# A nanobody against a MoaD/ThiS family protein

The target was a MoaD/ThiS family protein from an unclassified member of the Spirochaetota, and the sequence used may represent one domain of it.

Target sequence: MRREINITIKYYSGIARELGLEGYDSAKGVVLTVRAGTRLRTVLRRAGLRRLARYSYFRGGERISAWRVLKDRDEVSCLKPSGGG

Starting nanobody: QVQLVESGGGLVQPRGSLRLSCAASGFTVVYLTVSWYRQAPGKEREMVSTIGNIDGRTNYSDSVKGRFTISRDNAKNTVYLHMNSLKPEDTAVYYCNARFNGQSPWGQGTQVTVSS

A model of the two together, with the target as the first chain:
Amino acid sequence: MRREINITIKYYSGIARELGLEGYDSAKGVVLTVRAGTRLRTVLRRAGLRRLARYSYFRGGERISAWRVLKDRDEVSCLKPSGGG
Amino acid sequence: QVQLVESGGGLVQPRGSLRLSCAASGFTVVYLTVSWYRQAPGKEREMVSTIGNIDGRTNYSDSVKGRFTISRDNAKNTVYLHMNSLKPEDTAVYYCNARFNGQSPWGQGTQVTVSS
């Protein structure tokens, strides 16, 4: 039996504003329920992000790929990279 | 691409109730600002109710305030319009509209008919 999981996406670098998220609270992020086995890229595309390679993704202190399979209670930060990259 | 499909319309008696559904696909509904509009024959399409993205702040036109309730079910990726105390004046085709990233797709509409 497949389970649903709960994750949180936090948007930085003005991304929430660009997505038009009027009720967005940076302390809470966006809490989502998704099927177990869902990849980060699927969540991001369904949020309206385009050109996913333009962003950096972190889980805790670890940089992760958009291809990473999400786990229950994951909190993922989505940022625009600084110019040093 | 976002697609919206309305359902739940039908024939109902005055003072009756009906629940309309707007099922979204291709996009997670939490990120959408979703509005219900209606259009009666010979009249312009008019806003009925809106639910904002993320925190779900609601707004209602004066003609439906207190009778209709908009809600969102994130698990079903669906927005509902709960219509109570229906009047013949509520007869119309009801459309849902989503707003995101400068785009504003519409559903196909669902007919609500309130017979006298």

The site on the target comprised strand residues Y11, V30 and L32, helical residues E18, L19 and R45 to A47, and loop residues G20 to E22, Y24, G29, G48 and R50. Numbering runs sequentially along each chain and follows no antibody scheme. All structures and effects on binding were computed, and none was measured. Each step mutated the current lead, initially the starting nanobody, and was judged against it.

## CDR1 and the target's strands and helices

The first step, Y31N, replaced a CDR1 tyrosine that hydrogen-bonded to target Y11 and packed against target Y11, L21, V30, L32 and A47. The mutation was expected to reduce affinity sharply, and no reliable binding mode emerged. Asparagine can form hydrogen bonds, but was probably too short and polar to cover this largely hydrophobic patch.

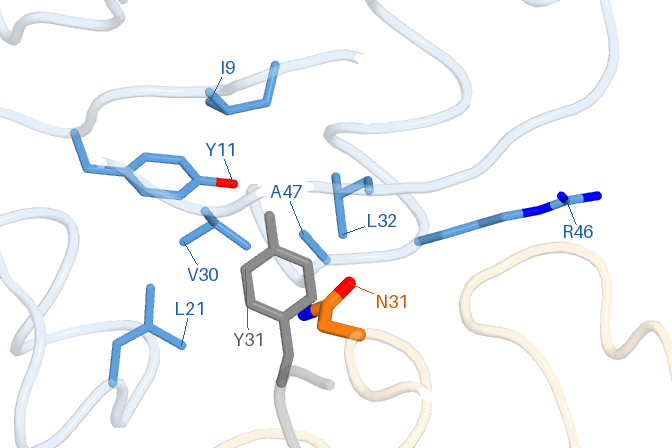
Y31N beside target Y11, L21, V30, L32 and A47, with the old side chain gray, the new one orange and target residues blue. The close-ups each come from a single predicted structure, whose polar contacts are dashed; the description keeps to bonds found in a majority of the models.

T28K changed a CDR1 residue whose backbone was hydrogen-bonded to that of target R46. Predicted affinity was essentially unchanged, and the starting design remained the lead. The lysine lost that bond but lay against target L19 and L21, so contact through its aliphatic stem may have offset the loss.

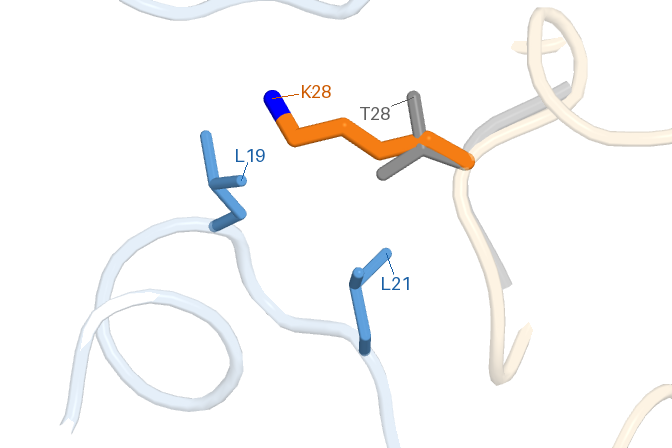
T28K near target L19 and L21, with the old binder superimposed on the new pose.

Y31R put arginine in place of the tyrosine spanning the hydrophobic patch. It was far inferior by the score and could not be placed with confidence. Arginine offers length and hydrogen-bond donors, but its charge was probably costly among nonpolar side chains.

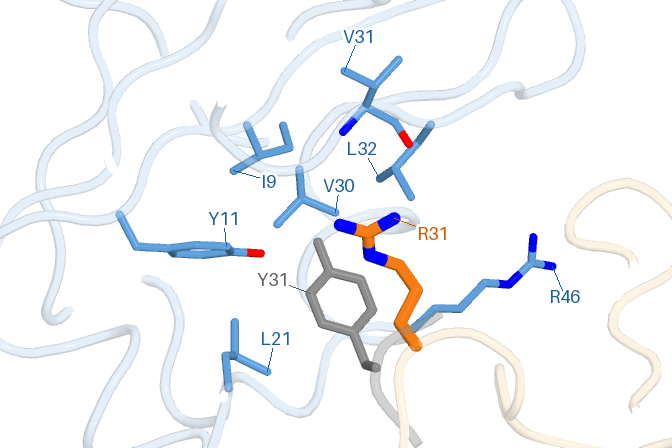
Y31R overlaid on the earlier pose, near target Y11, L21, V30 and L32.

F27V shortened a CDR1 side chain that rested on target A47 and G48. This was expected to enhance affinity, and the variant became the current lead. The pose shifted: V27 made a backbone hydrogen bond to target R46, binder T28 gained a further bond to R46, and F100 of CDR3 took over the packing on A47 and G48. Removing the ring apparently let the binder settle more favorably against the end of the helix.

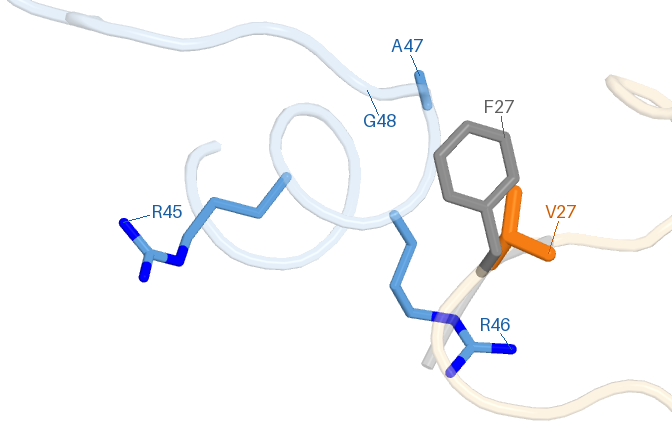
F27V beside target R45, R46, A47 and G48.

In this lead, Y31K replaced a tyrosine that still bonded to target Y11 and covered the same patch. Predicted affinity fell steeply, and the pose was uncertain. Like arginine, lysine presumably brought charge to a surface better served by a neutral ring.

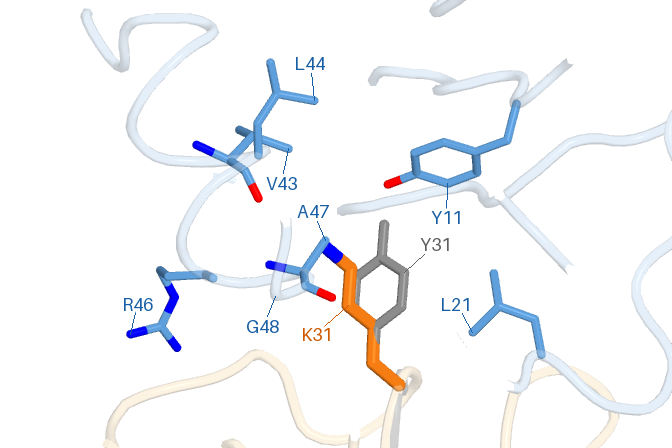
Y31K overlaid on the earlier pose, near target Y11, L21, R46 and A47.

Y31W offered a larger aromatic ring for the same contacts with target Y11 and its nonpolar neighbors. The variant was much inferior by the score, with no dependable model of the complex. Aromatic character was evidently insufficient, perhaps because the indole is wider and holds its hydrogen-bond donor in a different place.

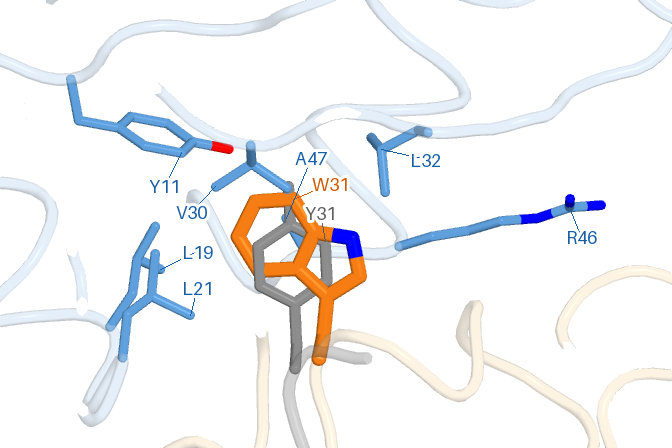
Y31W among target Y11, L19, L21, V30, L32 and A47.

Y31F removed only the hydroxyl from the side chain bonded to target Y11. A large reduction in affinity was expected, and the binder had no convincing placement. Since the ring was retained, the result pointed to the hydroxyl and its hydrogen bond as important to the fit.

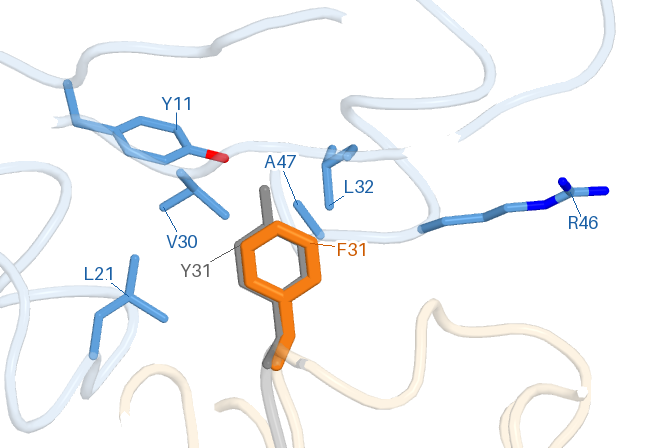
Y31F beside target Y11, L21, V30, L32 and A47.

## CDR1, CDR2 and CDR3 across the site

V27Y+N53Y introduced two tyrosines. V27 had bonded through its backbone to target R46, while N53 in CDR2 had hydrogen-bonded to the backbone of target G20 and E22 and packed against L21. The pair was far inferior by the score and yielded no trustworthy pose. Renewed bulk at position 27 or loss of the compact amide at 53 could have been responsible, but the effects could not be separated.

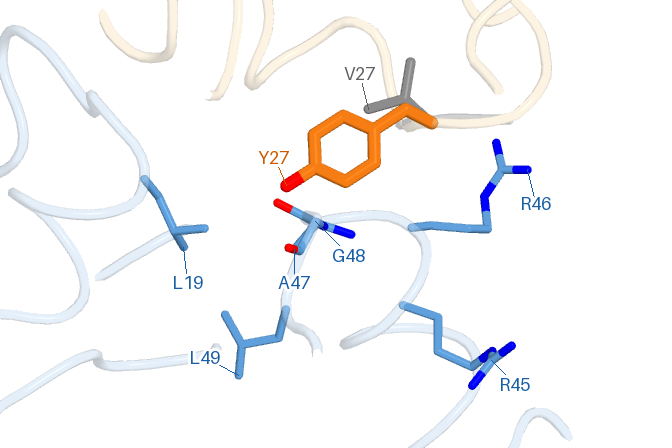
V27Y, one of the paired mutations, overlaid on the earlier pose near target R45 to L49.

Y31I substituted a branched aliphatic side chain for the ring that met target Y11, L21, V30, L32 and A47. It was expected to reduce affinity greatly, and its binding mode was unresolved. Isoleucine is hydrophobic, but probably failed to replace either tyrosine's reach or its polar tip.

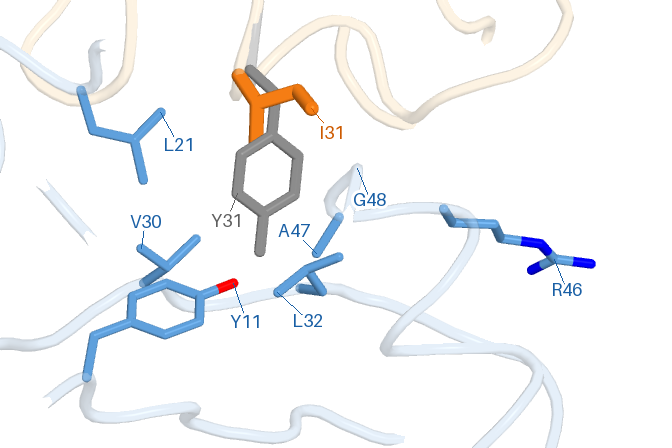
Y31I near target Y11, L21, V30, L32 and A47.

N101D placed a negative charge in CDR3, where the asparagine had only grazed target E18, L19 and G48. The variant was inferior by the score and was set aside. D101 formed a salt bridge with target R50, but binder V27 and T28 each lost a hydrogen bond to target R46. The new ion pair seemingly did not repay that disturbance of CDR1.

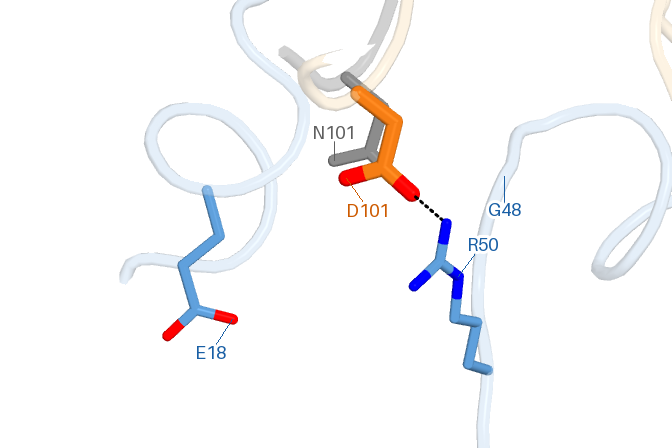
N101D with target E18, G48 and R50.

V27W+D55H altered the valine bonded to target R46 and a CDR2 aspartate that lightly brushed target E22 and G23. Together they were expected to reduce affinity, so the lead stood. H55 packed against target G23 and bonded to its backbone. However, W27 made only marginal contact with target R45 and R46, and both its backbone bond and a T28 bond to R46 were gone. Bulk at position 27 was a plausible cause, although neither mutation was tested alone.

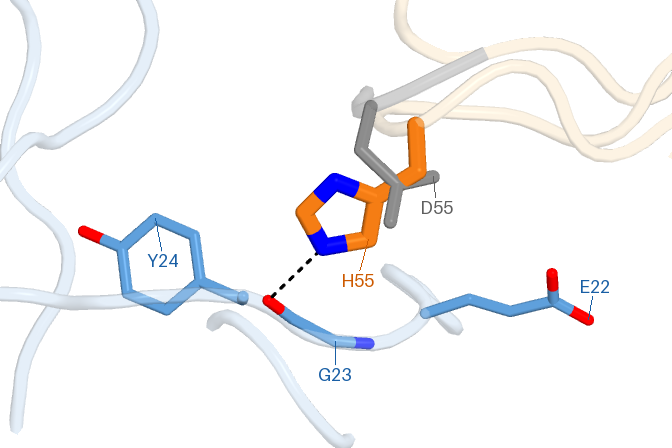
D55H, one of the paired mutations, beside target E22, G23 and Y24.

G26A+I54M changed a CDR1 glycine at the fringe of target R46 and a CDR2 isoleucine packed against target L21 and V30. This combination was superior by the score and became the current lead. A26 only skimmed target R45 and R46, M54 kept the isoleucine's partners, and binder V27 lost its backbone bond to R46. These contacts did not explain the gain, and neither mutation could be credited individually.

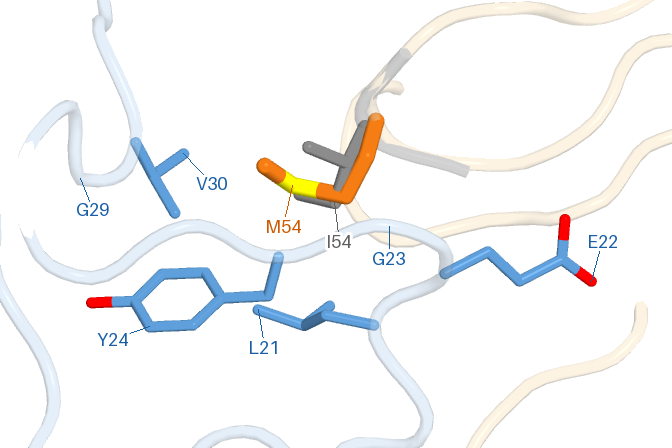
I54M, one of the paired mutations, near target L21, Y24 and V30.

## CDR1 at target Y11 and R46

Y31R was then applied to the new lead, whose tyrosine bonded to target Y11 and packed against Y11, L21, V30 and A47. Predicted affinity again dropped sharply, with no credible pose. The accumulated mutations had apparently made the patch no more hospitable to a charge.

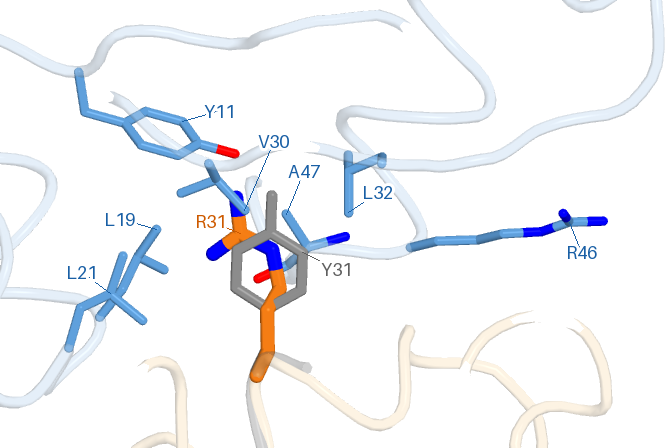
Y31R overlaid on the earlier pose, among target Y11, L19, L21, V30 and L32.

T28A trimmed the threonine that shared a backbone hydrogen bond with target R46. The result was far inferior by the score. Yet that bond survived, and new packing appeared between binder V30 and target V30, and between binder A75 and target T33. The contacts left the loss unexplained, particularly as lysine had been tolerated here in the starting design.

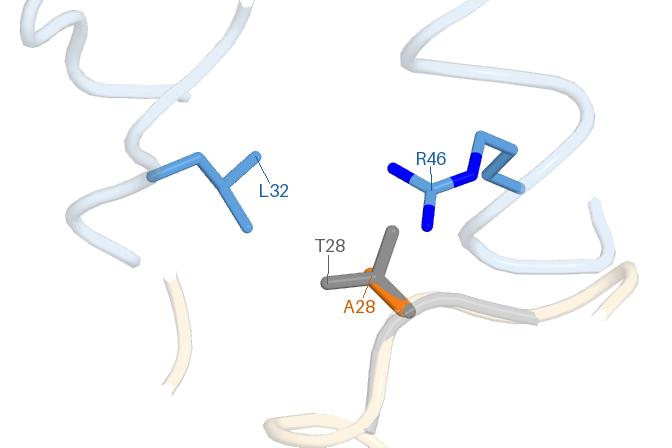
T28A with target L32 and R46.

Y31F was also made in this lead, deleting the hydroxyl of the tyrosine bonded to target Y11. It was expected to reduce affinity substantially. This time the ring had a defined position against target L21, V30, L32 and A47, but both the hydrogen bond and the packing with Y11 had disappeared. This strengthened the inference that nonpolar contact alone could not replace the link to Y11.

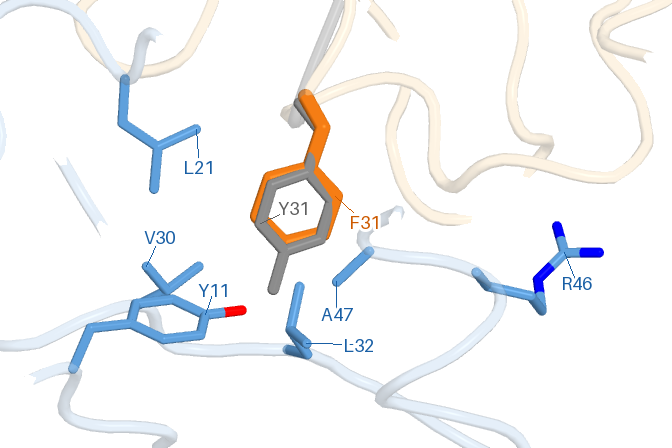
Y31F among target Y11, L21, V30, L32 and A47.

## The nonpolar contacts of CDR2 and CDR3

M54L exchanged the methionine lying against target L21 and V30 for leucine. The two were about equal by the score, and methionine was retained. Leucine kept both contacts and added target Y24, suggesting that this surface accepted aliphatic side chains of differing shape.

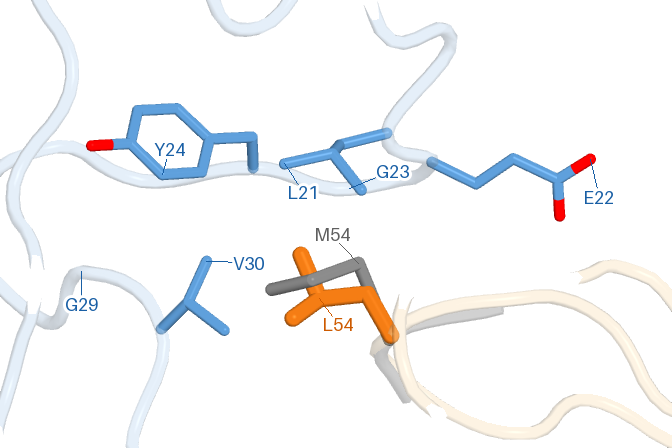
M54L near target L21, Y24 and V30.

F100L replaced the CDR3 ring that covered target A47 and G48. The mutation was expected to enhance affinity and was carried forward. L100 packed against G48 alone, but binder V27 regained its backbone bond to target R46, Y31 recovered contact with target L32, and N101 packed against target L19. The smaller side chain probably allowed the neighboring residues to seat more closely.

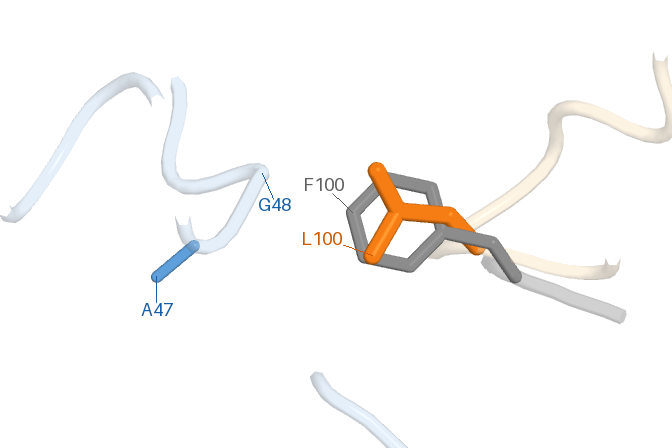
F100L beside target A47 and G48.

## The assembled interface

The best design carried G26A+F27V+I54M+F100L. It was far superior to the starting nanobody by the score, and its interface was predicted with confidence.

Final nanobody: QVQLVESGGGLVQPRGSLRLSCAASAVTVVYLTVSWYRQAPGKEREMVSTIGNMDGRTNYSDSVKGRFTISRDNAKNTVYLHMNSLKPEDTAVYYCNARLNGQSPWGQGTQVTVSS

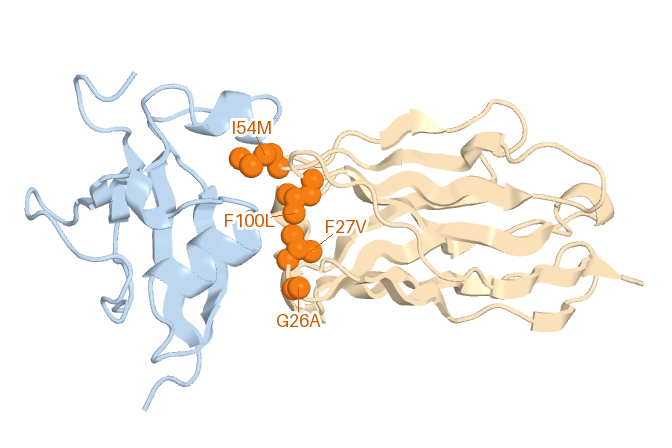
The whole final complex, with the target pale blue, the binder pale orange and side chains that differ from the start as orange spheres.

The predictions favored, above all, tyrosine at binder position 31, with its ring against target L21, V30, L32 and A47 and a hydrogen bond to target Y11. Every replacement tried, whether polar, charged, aliphatic or aromatic, was strongly disfavored.

Around target R46 to G48, the models preferred moderate nonpolar side chains, with valine at binder position 27 and leucine at 100 each surpassing phenylalanine. Binder T28 supplied hydrogen bonds to target R46, and alanine was a poor substitute. Binder N101, which in the final model touched target L19 and bonded to the backbone of G48, was preferred to aspartate.

In CDR2, the favored design kept N53 against the backbone of target G20 and E22, with methionine or, about equally, leucine at position 54 against target L21 and V30. The predictions argued against altering binder Y31, placing large rings at 27 (though tyrosine and tryptophan were tested only in pairs), and gaining peripheral contacts at the expense of the hydrogen bonds to target R46.